# A minibinder against a cyanobacterial L,D-transpeptidase domain

The surface this binder covers is built from β-strands and their neighbouring loops. It includes a stretch of backbone available for hydrogen bonding, exposed aromatic and aliphatic side chains, and several charged residues. It belongs to an L,D-TPase catalytic domain-containing protein from Cyanophyceae.

Target sequence: MNSPSSQLPVITPEKPLPDVITPGKQPPQTTPPENATFTIRLVVKRRKRKVVVYRGQEILATYPIAVGKPGWETPLGNFRVFNMEKDPIFKSFKTGKMIPPGPENPLGNRWIGIWTDGKTQLGFHGTNQEYLIGKAVSHGCIRMRNRDVMALYELVTIGTHVTVEP

Starting binder, 76 residues: QKLTEEQKEYLRKRFGKDVEPMIEAVDKGYTNVIINLPEDPTEEQLKLWRKYQEMWLIFAEIAPGFRIFFVNRPKV

Here is the predicted structure of the unmutated complex.
Amino acid sequence: MNSPSSQLPVITPEKPLPDVITPGKQPPQTTPPENATFTIRLVVKRRKRKVVVYRGQEILATYPIAVGKPGWETPLGNFRVFNMEKDPIFKSFKTGKMIPPGPENPLGNRWIGIWTDGKTQLGFHGTNQEYLIGKAVSHGCIRMRNRDVMALYELVTIGTHVTVEP
Amino acid sequence: QKLTEEQKEYLRKRFGKDVEPMIEAVDKGYTNVIINLPEDPTEEQLKLWRKYQEMWLIFAEIAPGFRIFFVNRPKV
Repeated sequence: MNSPSSQLPVITPEKPLPDVITPGKQPPQTTPPENATFTIRLVVKRRKRKVVVYRGQEILATYPIAVGKPGWETPLGNFRVFNMEKDPIFKSFKTGKMIPPGPENPLGNRWIGIWTDGKTQLGFHGTNQEYLIGKAVSHGCIRMRNRDVMALYELVTIGTHVTVEP
Repeated sequence: QKLTEEQKEYLRKRFGKDVEPMIEAVDKGYTNVIINLPEDPTEEQLKLWRKYQEMWLIFAEIAPGFRIFFVNRPKV
């Protein structure tokens, strides 16, 4: 038989997934925001279990959050939003289930990625257990009520600065 | 975005049944799947994890409107 496989695209990955940022390295800040008075930035207050949305010096919103449990603390530091997704499907290795978007999905309806080690991400997401908001219960991700993460999603963009403080 | 039948056949040949949920997700118009890894995975789970990492790379090329990525890693 001839070589029909030579007519199919041969997929040779050159690089890791393009939307993944190497952990511990942030892009150099070569230009400040065009107008700092209008720039959105997020401050996660880990101990107080809230995220504060600033535009310049003004607080636009404050939302309660769940954070990482002891031994799994949400990392402190300065990050930037590098990934935004709506309506994720969740695949659980624990249960083997593929959970579509909807009320049973433990990620809720939005994902906002802020940290990666090149293999996994951490970020803000919604939840199917809103009663846990305000508690230190995750494996490092920042959980929000679904209404709140939807609002946050509309306020941020790729590159939005995120500070996580104690 | 939809996969061509040629692309589906390639994926099925390479990954077997494990790729079917991803093909279905693309066909239904979903844009992403987020996969967690358990804290202490079995050897079978690690094998499947590596298979999903291969899918991630291939889907990034042939179906860039559908993203596969991973969360929930143990910290040391």

In the starting model, the binder's first strand pairs with the backbone of target Ile89 and Lys91, and its second strand with that of target Gln121. Side chains from the binder's first strand, the following loop and the third helix gather around target Phe93.

All structures and binding outcomes here are computational estimates, not laboratory measurements. Each variant is made from, and compared with, the best design so far, called the template.

## Leucine in place of Glu6, threonine in place of Ala25

The predicted effect of this pair is strongly negative, and the starting design remains the template. Binder Glu6, in the first helix, has no consistent contact with the target, while Ala25, in the second, only grazes target Ile89.

The variant cannot be placed reliably on the target, so its contacts are unknown. Threonine is larger than alanine and branches at its β-carbon, which may suit this helical site poorly. Removing the glutamate could also disturb the binder, and the two effects cannot be separated.

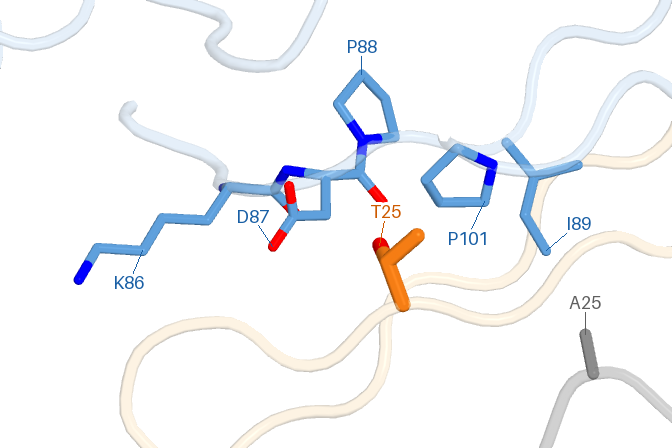
Threonine in place of Ala25, overlaid on the template's pose near target Pro88, Ile89 and Pro101, with the old side chain gray, the new one orange and target residues blue. Here and below, any dashes link polar atoms that lie close in one sampled model; the description keeps to bonds found in a majority of the models.

## Lysine in place of Pro21

This substitution has a large negative predicted effect and is dropped. Binder Pro21, in the second helix, rests against target Met98; with lysine there, no dependable binding arrangement emerges. A compact nonpolar ring is a natural partner for methionine, and a long charged chain probably fits less well. Proline may also help set the local backbone shape.

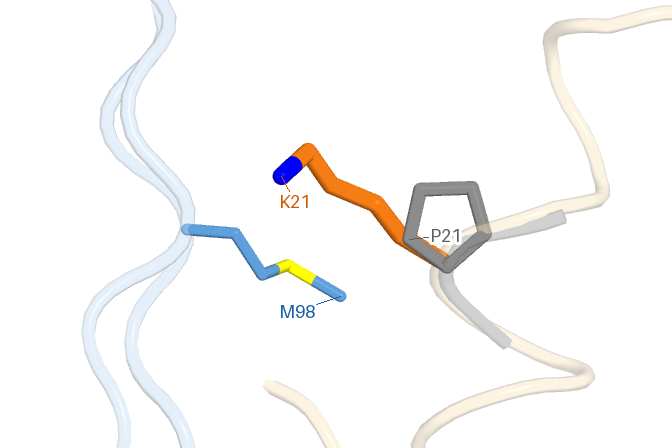
Lysine in place of Pro21, overlaid on the template's pose beside target Met98.

## Valine in place of Leu57

The predicted effect is negative, so leucine stays. Binder Leu57, in the third helix, lightly brushes Pro13 in the target's proline-rich N-terminal stretch. In the variant the binder shifts: Val57 and neighbouring Trp56 meet target Pro9, while binder Glu61 loses its contact with target Ile11. The new contacts apparently do not compensate for the rearrangement, and valine's weaker preference for helices may add to the cost.

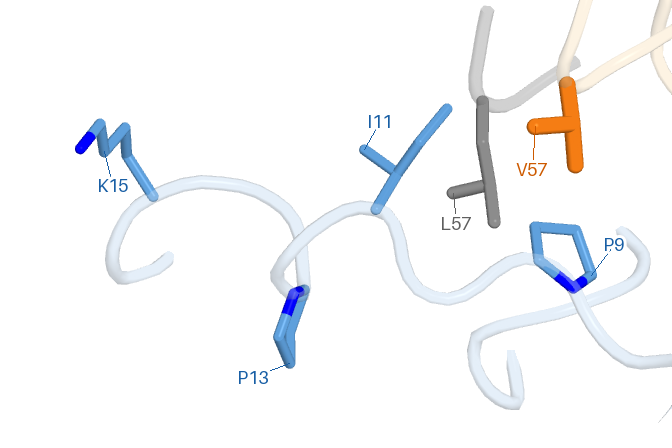
Valine in place of Leu57, with target Pro9, Ile11, Pro13 and Lys15.

## Serine in place of Asn32

Here the predicted effect is large and positive, and Ser32 enters the template. In the binder's first strand, Asn32 lies against target Glu85 and Pro88 and hydrogen-bonds to the backbone of target Lys86. Serine gives up the Pro88 and Lys86 contacts and forms a hydrogen bond with Glu85. The backbone pairing with target Ile89 persists.

A short hydroxyl-bearing side chain can donate a hydrogen bond to a carboxylate while taking up little room. That economy may let the paired strands sit together more comfortably.

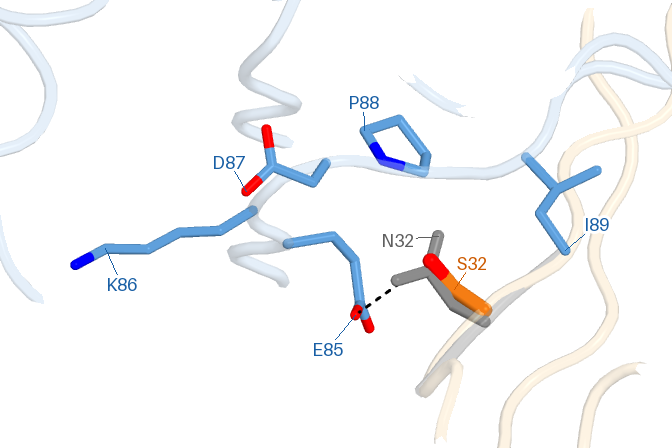
Serine in place of Asn32, beside the target segment from Glu85 to Ile89.

## Alanine in place of Ser32, proline in place of Val71

Together these have a strongly negative predicted effect, and neither is kept. Binder Ala32 still touches target Glu85 and pairs with target Ile89, but has no hydroxyl to bond with the glutamate. In the binder's second strand, Val71 sits against target Trp111, whereas proline only skims that ring and target Thr120, Gln121 and Cys141.

The binder moves, bringing its Pro74 against target Pro75. Its Glu39 loses a salt bridge to target Lys69, and its Phe69 and Phe70 part from target Glu85 and Thr120, respectively. Proline lacks a backbone NH and plausibly distorts the strand, though the missing serine hydrogen bond may matter too.

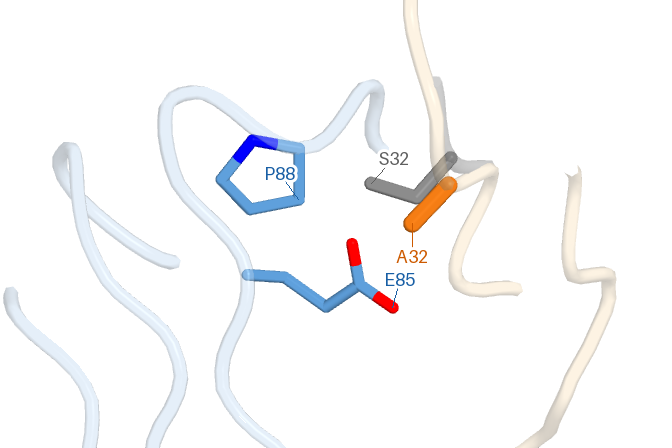
Alanine in place of Ser32, with target Glu85 and Pro88.

## Histidine in place of Arg67

Histidine has a negative predicted effect, and the template keeps arginine. From the binder's second strand, Arg67 forms a salt bridge with target Glu85. His67 still touches that glutamate and hydrogen-bonds to it, but histidine is shorter and mostly uncharged at neutral pH. The comparison suggests that positive charge is useful here beyond hydrogen bonding alone.

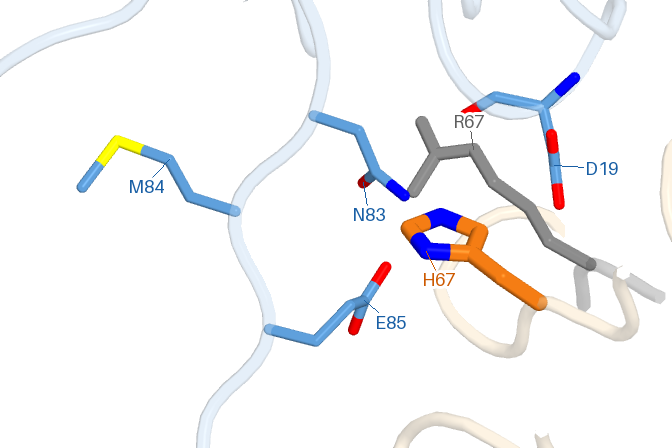
Histidine in place of Arg67, with target Asp19, Asn83, Met84 and Glu85.

## Methionine in place of Glu9

The predicted effect is about neutral, leaving the template unchanged. Binder Glu9, in the first helix, has only a marginal contact with target Met1, and the new methionine finds no lasting partner. The hydrogen bond from binder Ser32 to target Glu85 also disappears in this model without evident cost, a reason not to attribute serine's advantage entirely to that bond.

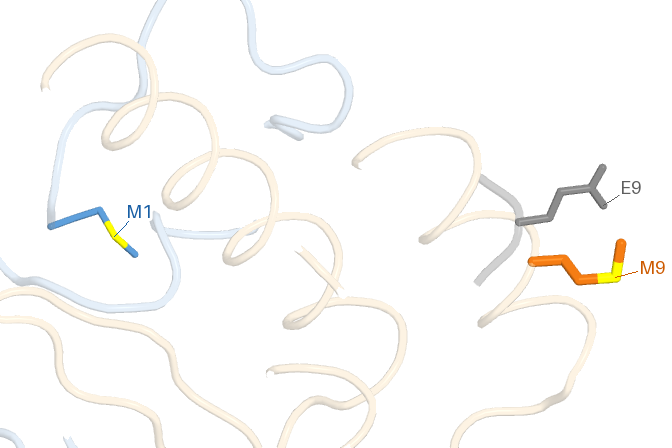
Methionine in place of Glu9, with target Met1.

## Arginine in place of Leu48

This variant is essentially neutral in the prediction and is not adopted. Binder Leu48, in the third helix, is one of the residues surrounding target Phe93. Arginine maintains that contact and adds a hydrogen bond to the Phe93 backbone. Its aliphatic stem can probably stand in for leucine, while the cost of ordering and desolvating its charged tip may cancel the new bond.

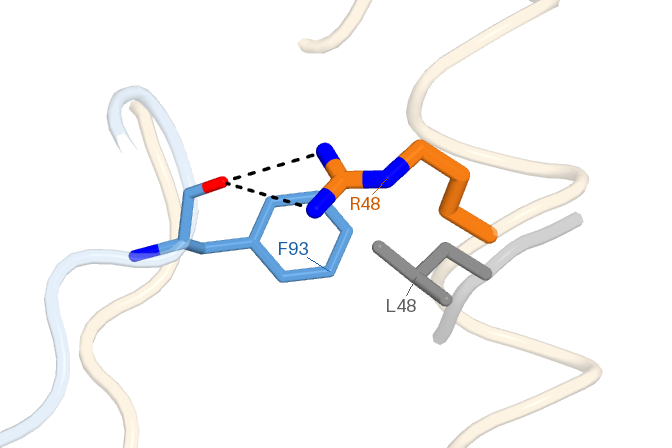
Arginine in place of Leu48, beside target Phe93.

## Methionine in place of Val71

A positive predicted effect brings Met71 into the template alongside Ser32. Valine at this second-strand position contacts target Trp111; methionine keeps that contact and also reaches target Leu107. Its longer, flexible, nonpolar side chain seems to fill more of the hydrophobic patch that binder Ile34 also occupies.

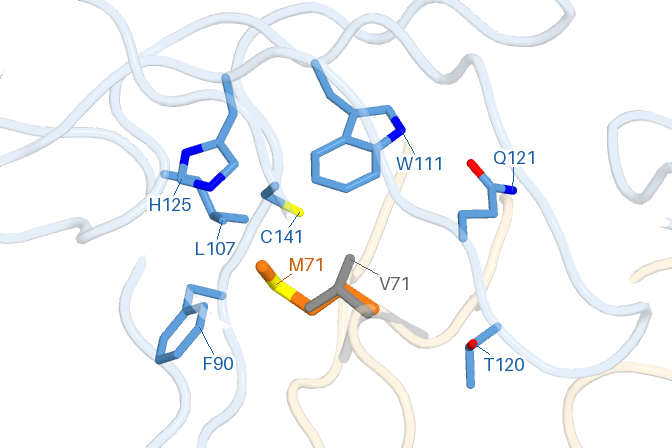
Methionine in place of Val71, with target residues including Phe90, Leu107, Trp111 and Cys141.

## Threonine in place of Ile34, histidine in place of Lys75

The pair is rejected, its predicted effect being strongly negative. Binder Ile34 pairs through its backbone with target Ile89 and Lys91, while its side chain nestles among target Pro88, Leu107 and Trp111. Binder Lys75, in the terminal loop, leans on target Trp72.

The variant yields no trustworthy placement. A smaller, polar threonine in the hydrophobic patch is a plausible cause, but a contribution from the histidine cannot be excluded.

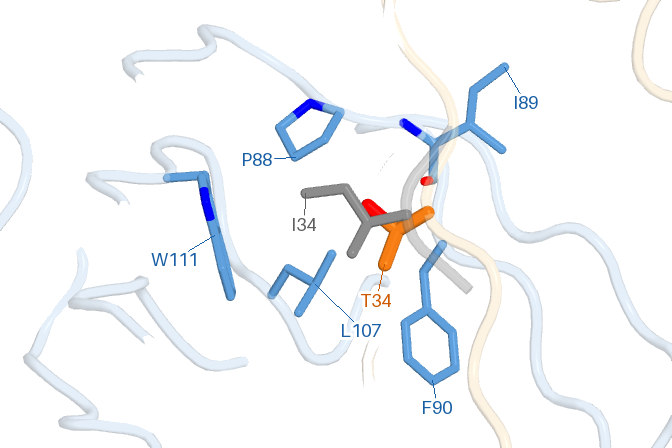
Threonine in place of Ile34, overlaid on the template's pose among target Pro88, Ile89, Phe90, Leu107 and Trp111.

## Arginine in place of Asn36

The predicted effect is large and negative, so asparagine is retained. At the end of the binder's first strand, Asn36 touches target Phe90, pairs with target Lys91 and hydrogen-bonds to the backbone of target Phe93. With arginine, the model no longer settles on a credible complex. The site probably has room for a short amide but little for a long charged group, whose bulk could push the strands apart.

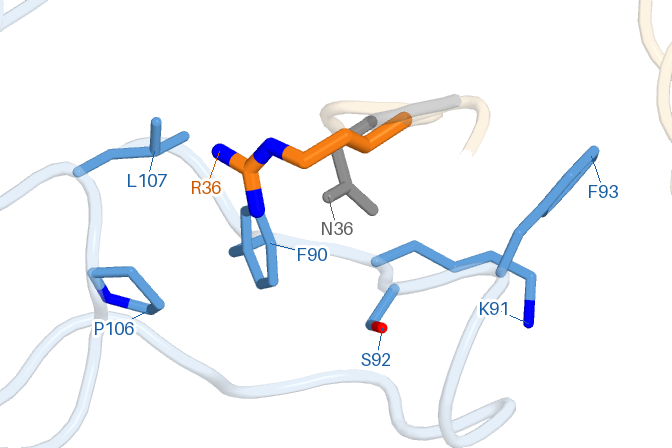
Arginine in place of Asn36, overlaid on the template's pose near target Phe90 to Phe93, Pro106 and Leu107.

## Valine in place of Glu54, tyrosine in place of Leu57

These third-helix substitutions have a strongly negative predicted effect, and both are discarded. Binder position 54 makes no persistent target contact as either residue. Leu57 touches target Leu17 in the current template, and tyrosine extends this to target Lys15 and Pro16.

The added contacts do not explain the outcome. Exchanging helix-friendly glutamate for valine might weaken the helix, but neither substitution is tested alone.

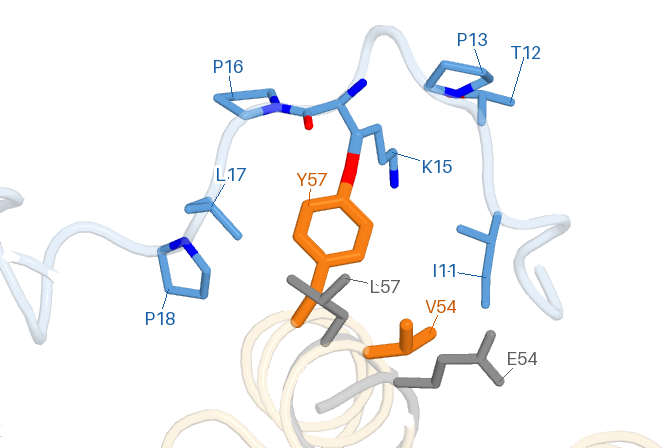
Tyrosine in place of Leu57 and valine in place of Glu54, with target residues including Ile11, Lys15, Pro16 and Leu17.

## Phenylalanine in place of Leu37, arginine in place of Lys75

The prediction is roughly unchanged, and the template stands. Both binder loop positions keep their partners: residue 37 lies against target Phe93, and residue 75 against target Trp72. Each substitution preserves the general chemistry, hydrophobic in one case and long and cationic in the other, which may be why the pair is tolerated.

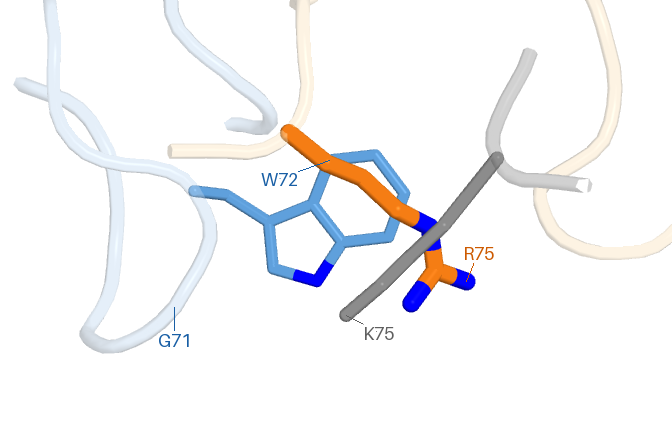
Arginine in place of Lys75 near target Gly71 and Trp72, with the template overlaid on the variant's pose.

## Tryptophan in place of Gln45, leucine in place of Lys75

The net predicted effect is neutral, and neither substitution is carried forward. Binder Gln45, in the third helix, contacts target Phe93; tryptophan reaches target Lys119 as well. Leu75 takes over lysine's contact with target Trp72. The binder shifts, and its Trp49 gains a hydrogen bond to the backbone of target Lys119. As this variant illustrates, additional contacts need not improve predicted binding.

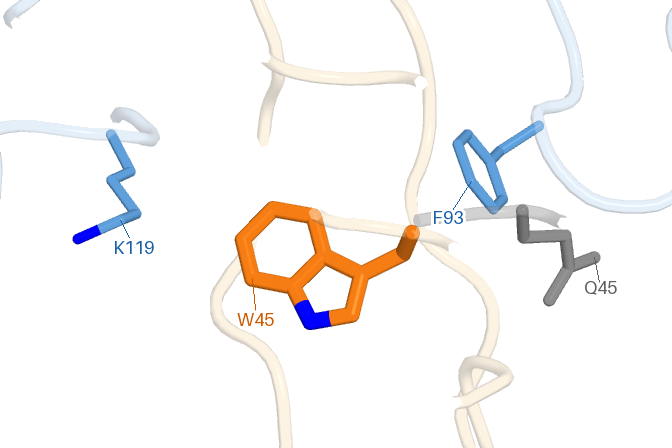
Tryptophan in place of Gln45 near target Phe93 and Lys119, with the template overlaid on the variant's pose.

## Tryptophan in place of Ile35

This change is negative in its predicted effect, so isoleucine remains. Either residue at this first-strand position touches target Lys91 and Phe93, but with tryptophan the binder repositions. Binder Met22 gains contact with target Met98 and binder Asn36 pairs with the Phe93 backbone, while binder Tyr52 loses contact with Lys91. The bulky indole may crowd a region that isoleucine already fills well.

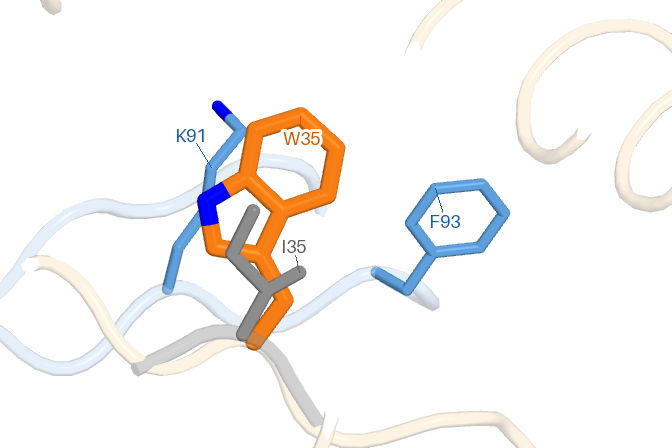
Tryptophan in place of Ile35, with target Lys91 and Phe93.

## Arginine in place of Trp56, isoleucine in place of Phe69

The predicted effect is positive, and both substitutions join the template. In the binder's third helix, Trp56 makes only glancing contact with target Leu17 and Gly118, whereas arginine hydrogen-bonds to the Gly118 backbone. In the second strand, Ile69 retains phenylalanine's contacts with target Glu85 and Gln121 but not with Trp111.

Elsewhere, binder Gln53 gains a hydrogen bond to the backbone of target Lys119, and binder Glu39 gains one to target Trp72. Binder Asn36 now bonds to the target Phe93 backbone through its own backbone instead of its side chain. Arginine suits an exposed loop carbonyl and isoleucine favors strands, so either or both could be responsible.

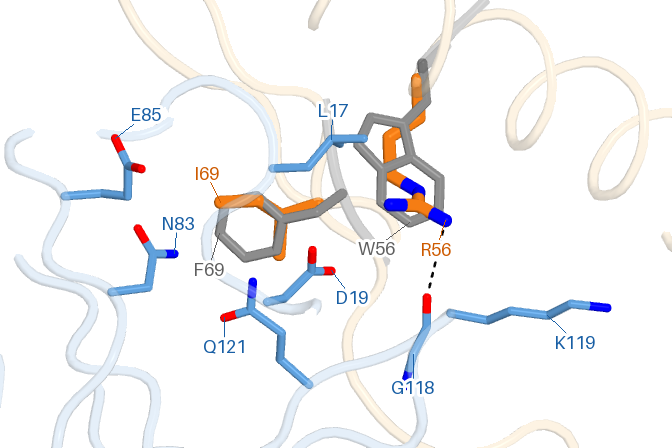
Isoleucine in place of Phe69 and arginine in place of Trp56, with target residues including Leu17, Glu85, Gly118, Lys119 and Gln121.

## Phenylalanine in place of Met22, asparagine in place of Gln53

With a negligible predicted effect, this pair is not retained. Binder Met22, in the second helix, lies just within reach of target Lys91 and Met98, and phenylalanine sits more firmly against Lys91. The shorter Asn53 loses glutamine's contact and hydrogen bond with target Lys119.

Binder Met71 gains contact with target Cys141, but binder Glu39 loses its bonds to target Lys69 and Trp72. At target Phe93, binder Asn36 gains a hydrogen bond while Gln45 trades one for packing. Gains and losses appear to balance.

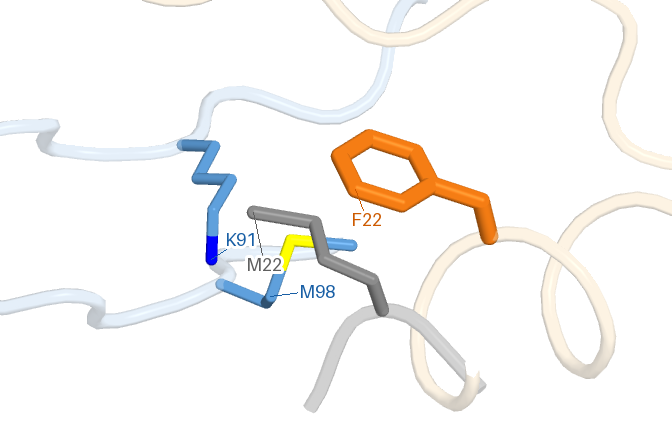
Phenylalanine in place of Met22, with target Lys91 and Met98.

## Serine in place of Val33, arginine in place of Tyr52

A strongly negative predicted effect leaves the template as it is. Binder Val33, in the first strand, contacts target Ile89 and Met98, and binder Tyr52, in the third helix, lies against target Lys91 and Phe93. No reliable complex is obtained for the variant. Both substitutions put more polar groups where nonpolar surfaces meet, so either could undermine the interface.

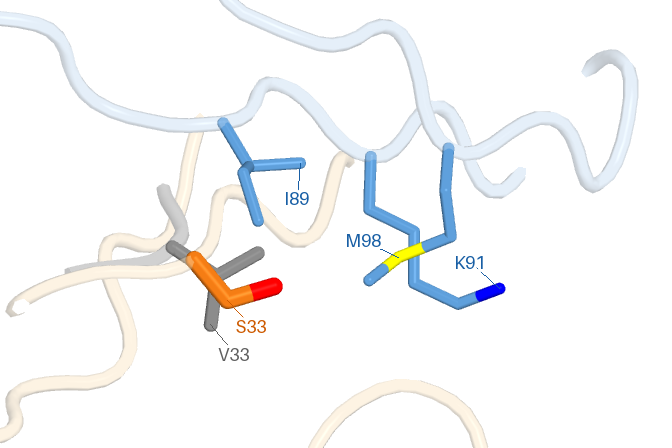
Serine in place of Val33, overlaid on the template's pose near target Ile89, Lys91 and Met98.

## The resulting design

The best design has serine in place of Asn32, arginine in place of Trp56, isoleucine in place of Phe69 and methionine in place of Val71. Relative to the start, the predicted effect is large and positive, and the interface is modelled with confidence.

Final sequence: QKLTEEQKEYLRKRFGKDVEPMIEAVDKGYTSVIINLPEDPTEEQLKLWRKYQEMRLIFAEIAPGFRIIFMNRPKV

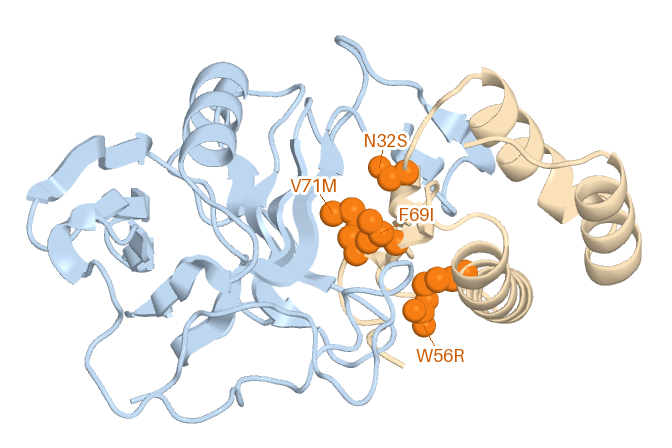
The whole final complex, with the target pale blue, the binder pale orange and the side chains that differ from the start as orange spheres.

## What this target wants from a binder

The predictions favor two binder strands that pair with the target's backbone, one along Ile89 to Phe93 and the other at Gln121. Hydrophobic side chains support this pairing: binder Val33 and Pro21 meet target Met98, and binder Ile34 and the longer Met71 cover target Leu107 and Trp111. Binder Ile35, Leu37, Leu48, Trp49 and Tyr52 enclose target Phe93, with some latitude at positions 37 and 48.

Among polar residues, the models prefer a small serine at binder position 32 and a positive charge at 67, both facing target Glu85, and a compact asparagine at 36. Binder Arg56, reaching the backbone of target Gly118, is favored in combination with Ile69.

They argue against long charged residues at binder positions 21 and 36 and against tryptophan at 35. Polar replacements at 33, 34 or 52 and proline at 71 also look risky, although each is seen only alongside another substitution. Neither variant that adds contacts with the target's N-terminal stretch improves predicted binding, so a close fit along the paired strands is the better-supported priority.